Student: What surface does this minibinder cover on its target, a HepT-like ribonuclease domain-containing protein from Fusobacteriaceae?

Target: MSRSKHYYNYIIDIFDRIERIKNKTKQTSFENFIENSDFQEIIEYNLLIIGEAVSKIPSEVLIKYNSDPLYWRQIKDMRNFLIHQYWGVSLEMVYQVATVDILDLEKFIEKMIIKEKENLE

Starting binder: EKVTVEDLEEELDMFIRWAKILIKFLENAKSDDYSPDEIKFAESMVEYRSRKFQKSLKEYLKQLSQ

This is the structural model for those sequences.
């Protein structure tokens, strides 16, 4: 069994989670975000899942789409501050990632979906 | 593909946004209300965005000399 076939499902999971985040954040101001704890929890959960799924994709695949390893490490490290936040999580940081930085990831994931599907043979 | 001024503006904006977030965390670190993991994450984002902007700027300048 090829290891490359296992990771394609994680790429799809990341895409689905990005779409869920985008749907939830559509036309949502920072002020509305900070006042809705259920909304905050949904976004944080999806970001956590994205970080975990990226950790399951081989590094040699990831670097094909962004050769800077710091980029991918940052995404994996989101899990650490989302889980281990003793004093609560910075809602400004969560909002920035969920509404802005996530769009860079989406572009890479869209390319992966197309190109890595060819490797499933 | 050519780097445009719009690309530079977007990358600079991303660097500035993360730099401001990092500064806010550092200000909170003067009290007991800071998170080391948040500071570490913001610092790494600043590092990445700074390098990306510098690399794009160098490429844009190279384009001008042609």

Tutor: It covers a mostly helical face, where the target's hydrophobic M78, F81, M93 and V97 are accompanied by acidic D68, E92, D101 and D104 and a loop spanning W87 to S90. Every structure and outcome here is computed, and nothing is measured. Each step is compared with the working design, the best binder up to that point.

Student: What does F41V do in the binder's second helix?

Tutor: It is predicted to be deleterious. F41 rests against the target's Q74, M78, F81 and M93, and with valine the binder cannot be placed reliably. Valine is probably too small for this patch.

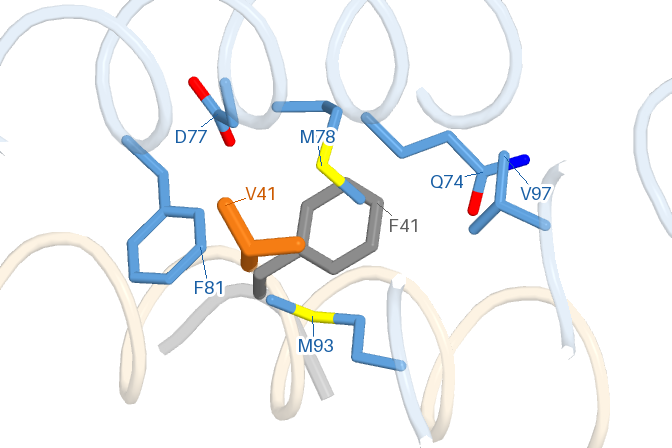
F41V is shown with the old side chain gray, the new one orange, and target residues including M78, F81 and M93 blue. In every panel, a dashed line is a polar contact in that particular model; the text goes by what most predictions agree on, which may be fewer bonds.

Student: And E38K, in the same helix?

Tutor: That ranks lower. E38 hydrogen-bonds to the backbone of the target's S90 and touches M93, whereas the lysine variant has no dependable placement. Lysine's side chain cannot accept a hydrogen bond, which may matter here.

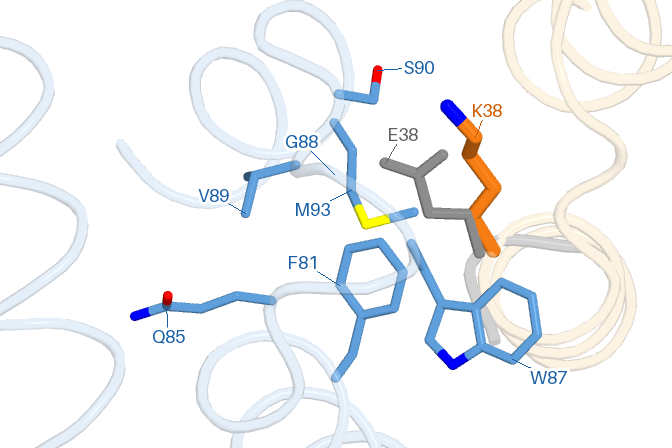
E38K appears beside the target's G88, S90 and M93.

Student: How does neighboring D37V fare?

Tutor: It is predicted to be neutral, so D37 stays. Either side chain touches the target's F81, suggesting that this contact needs no charge.

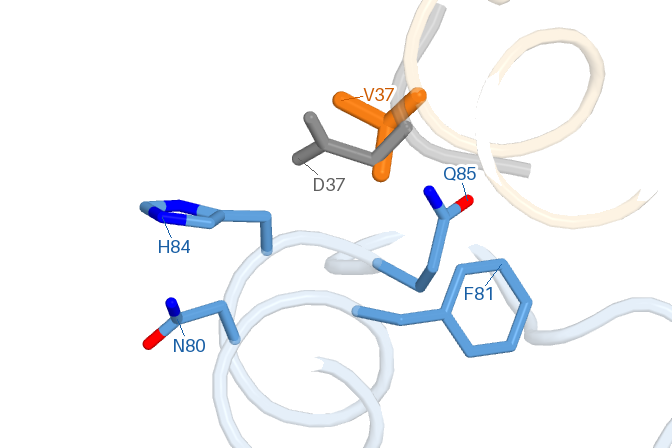
D37V is drawn with the target's N80, F81 and H84.

Student: What about F41I?

Tutor: It ranks about level and is not kept. Isoleucine loses the target's Q74 but still reaches M78, F81 and M93. Sufficient hydrophobic bulk seems to matter more than an aromatic ring.

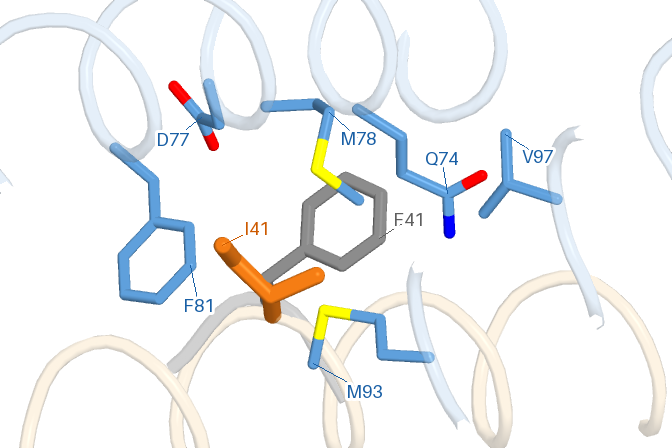
F41I is shown near the target's M78, F81 and M93.

Student: Suppose E38D and M45V come together in the second helix?

Tutor: The calculation disfavors the pair. E38 meets the target's S90 and M93, and M45 its Q74, but the variant's arrangement is uncertain. Both side chains shorten, and neither can be blamed alone.

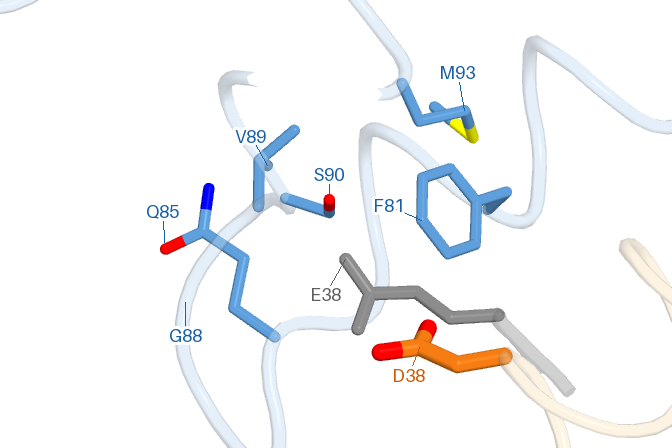
E38D appears with the target's V89, S90 and M93.

Student: What happens with D32G, in a binder loop?

Tutor: It scores above the start and becomes the working design. Neither residue makes lasting contact with the target, so contacts do not explain this. Glycine might ease the loop's turn.

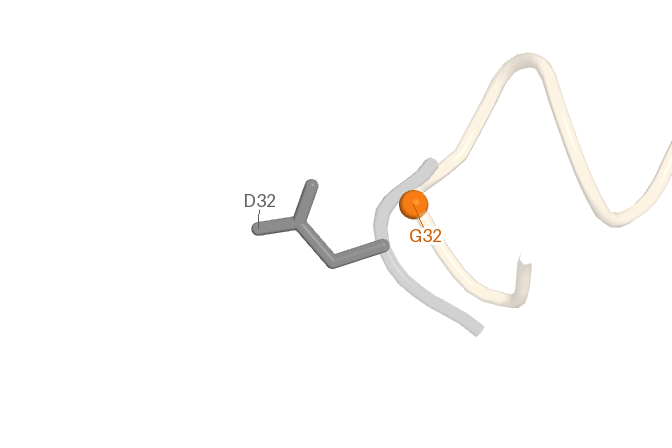
D32G is shown with the old binder overlaid on the new pose and no target residue near enough to draw.

Student: And Y48W, in the second helix?

Tutor: It scores below the working design. Y48 hydrogen-bonds to the target's N66 and lies against D68, L70 and Y71. With tryptophan, which is larger and lacks the hydroxyl, no trustworthy complex emerges.

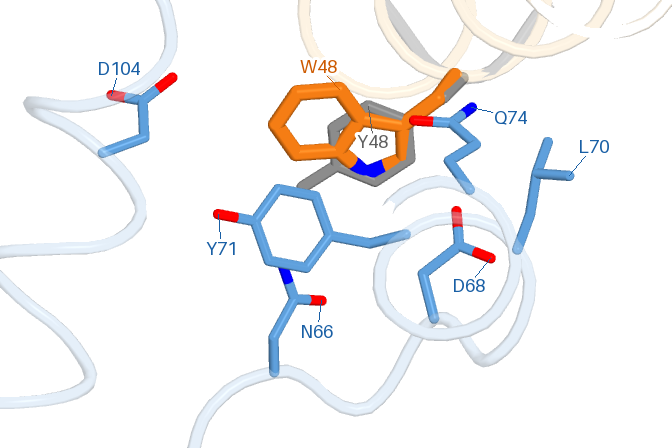
Y48W is drawn among the target's N66, D68, L70 and Y71.

Student: How about Y48R?

Tutor: It ranks far lower, and the binder's placement is again unclear. Although the target's acidic D68 is nearby, a flexible cation apparently cannot replace tyrosine's ring and its bond to the target's N66.

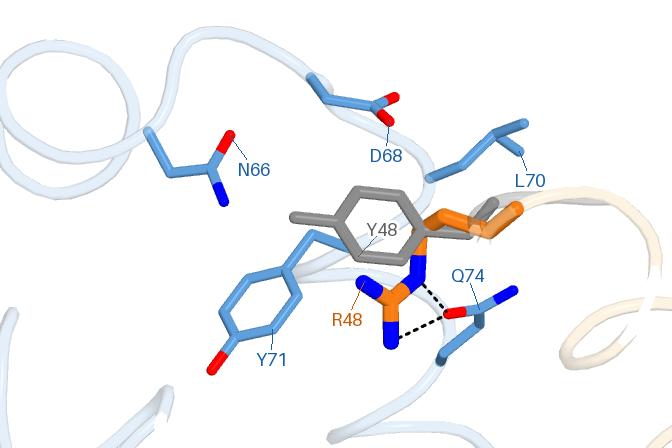
Y48R appears near the target's N66, D68 and Y71.

Student: What does M14T do in the first helix?

Tutor: It is predicted to be beneficial and carries forward. Methionine presses against the target's V100 and D101, while threonine only grazes those residues and Q96. A smaller, polar side chain may suit this partly charged spot, though the contacts alone do not explain the gain.

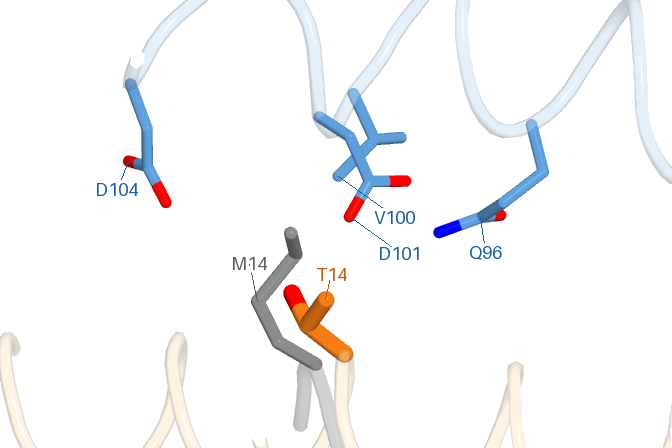
M14T is shown with the target's Q96, V100 and D101.

Student: And E38Q?

Tutor: The calculation favors it, and it joins the working design. Glutamine keeps the target's M93 contact and S90 backbone hydrogen bond, adds a bond to the G88 backbone, and reaches F81 and V89. Unlike glutamate, its amide both donates and accepts hydrogen bonds, which plausibly suits the target's loop.

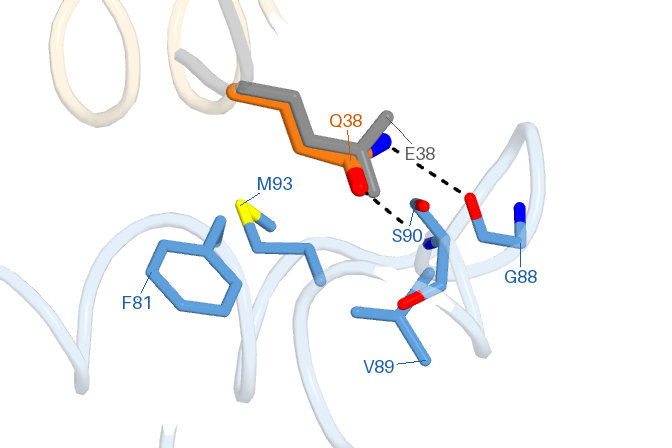
E38Q is drawn beside the target's F81, G88, V89 and S90.

Student: What if K24Y, in the first helix, accompanies Q38S?

Tutor: Together they are predicted to be deleterious. The salt bridge from K24 to the target's E92 disappears, and tyrosine finds no stable partner. Serine touches only the target's F81, giving up the backbone bonds, while the binder's S44 loses its bonding to the target's Q74. Either substitution could be responsible.

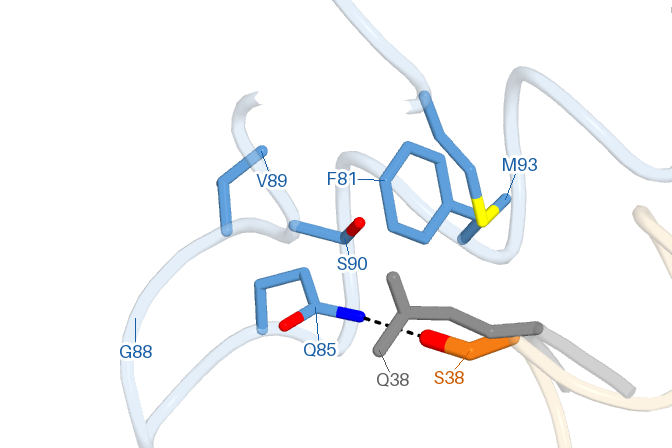
Q38S appears with the target's F81, G88 and S90.

Student: How do F41Y and R51H do together in the second helix?

Tutor: They score about even with the working design, which stays unchanged. Tyrosine keeps phenylalanine's contacts, touches the target's D77 and hydrogen-bonds to its Q74, as the binder's S44 switches its bonding from Q74 to D77. Histidine replaces the salt bridge to the target's D68 with a hydrogen bond. Gains and losses may cancel.

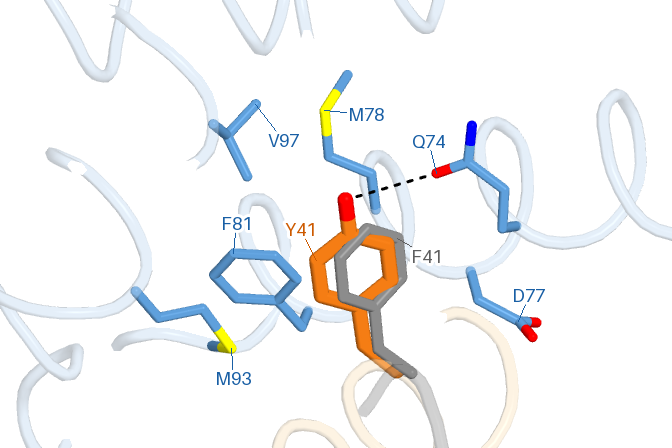
F41Y is shown among the target's Q74, D77, M78 and F81.

Student: What about R17T in the first helix, with D33K in the loop?

Tutor: This pair ranks higher, and both substitutions are kept. Threonine touches the target's Q96 as arginine does, and position 33 shifts its faint contact from the target's W87 to G88. The binder's Y34 now meets the target's S90, and its S35 and P36 settle against the target's W87. That closer fit may explain the gain, but neither substitution is isolated.

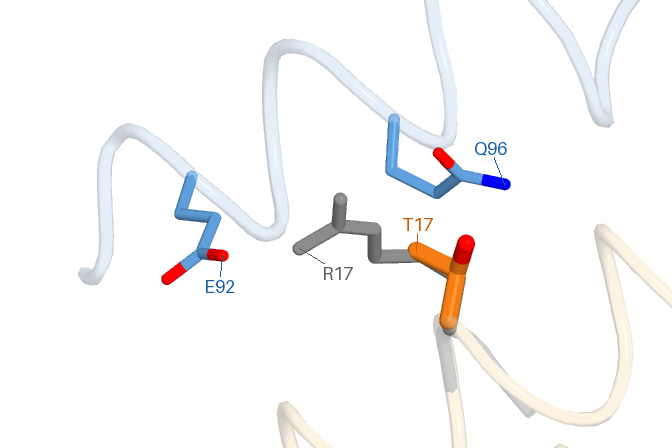
R17T is drawn with the target's E92 and Q96.

Student: What does Q38I do?

Tutor: It is strongly disfavored. Isoleucine retains the target's F81 and M93, but its side chain cannot hydrogen-bond to G88 or S90. The new contacts of the binder's Y34, S35 and P36 also vanish. Hydrophobic contact alone seems insufficient here.

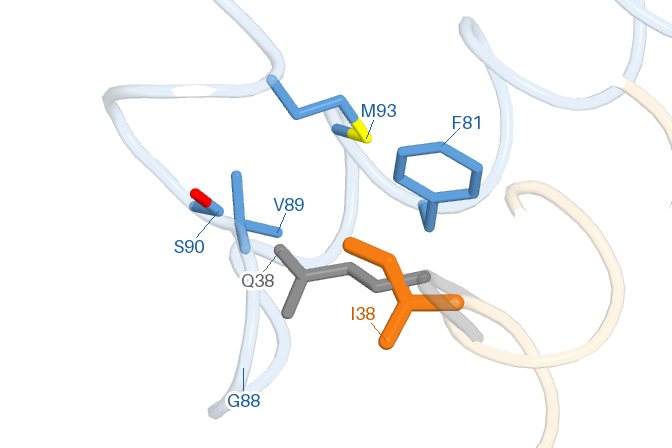
Q38I appears beside the target's F81, S90 and M93.

Student: And Q38D?

Tutor: That scores below the working design. Of glutamine's target partners, aspartate keeps only M93, and the binder's Y34 and P36 lose their hold on the target's loop. Aspartate is probably too short, and it lacks the amide donor.

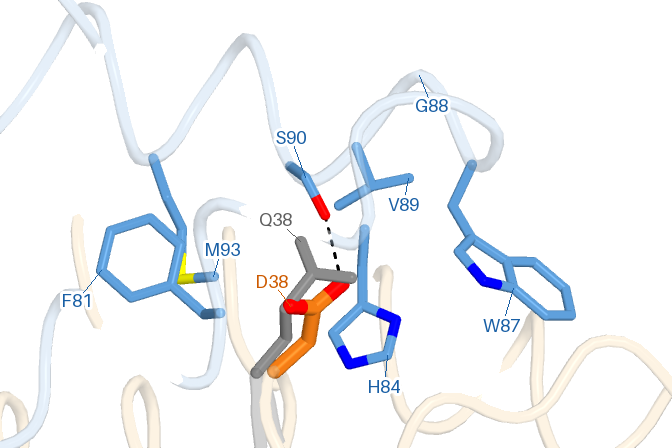
Q38D is shown near the target's G88, S90 and M93.

Student: How does Y48R fare in the current working design?

Tutor: It is predicted to be strongly deleterious here too. Tyrosine bonds to the target's N66 and contacts D68 and Y71, while arginine leaves the binder without a credible placement. The intervening substitutions apparently do not make Y48 dispensable.

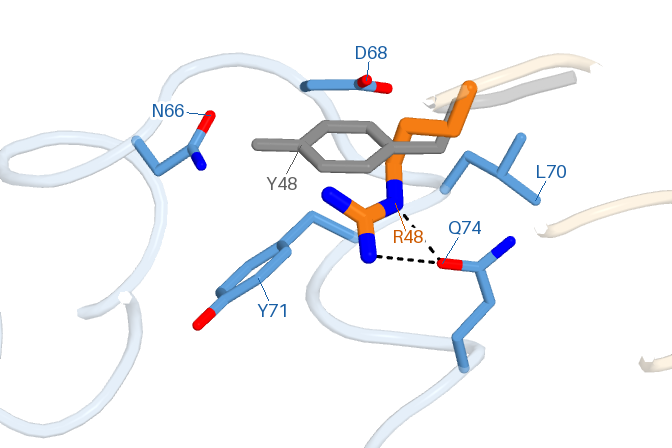
Y48R is drawn with the target's N66, D68 and Y71.

Student: What about K33Q in the binder's loop?

Tutor: It comes out neutral, so K33 remains. Lysine skims the target's G88, whereas glutamine leans on its W87, which also gains a hydrogen bond from the backbone of the binder's Y34. The binder's Y34, S35 and P36 lose their earlier packing, so this may be an even exchange.

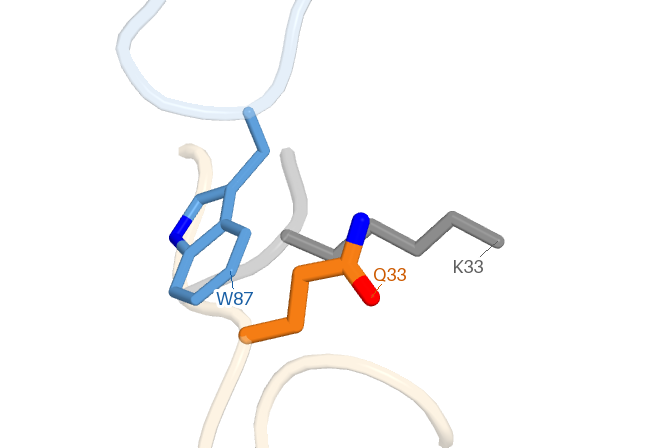
K33Q appears next to the target's W87.

Student: Which design ranks highest overall?

Tutor: The one carrying M14T, R17T, D32G, D33K and E38Q. It ranks far above the start, and its interface is predicted with confidence.

Its sequence is: EKVTVEDLEEELDTFITWAKILIKFLENAKSGKYSPDQIKFAESMVEYRSRKFQKSLKEYLKQLSQ

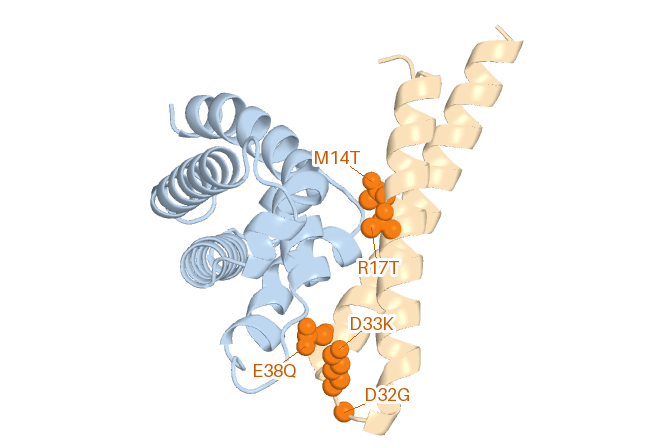
The whole final complex shows the target in pale blue, the binder in pale orange, and side chains that differ from the start as orange spheres.

Student: So what does this target want from a binder?

Tutor: The predictions favor glutamine at binder position 38, bonding to the backbone of the target's G88 and S90, and tyrosine at 48, reaching the target's N66. At 41 they favor a bulky hydrophobic residue against the target's M78, F81 and M93, with phenylalanine and isoleucine about equal. Threonine at 14, glycine at 32, and T17 paired with K33 are also preferred, for less certain reasons.

The modelled interface further uses the binder's W18, I21 and F25 around the target's M93 and Q96, though these are never varied. Salt bridges link binder K24 to target E92, R49 to D101 and D104, and R51 to D68, so basic side chains appear to suit the acidic surroundings. The predictions argue against valine at binder position 41, tryptophan or arginine at 48, and lysine, aspartate or especially isoleucine at 38.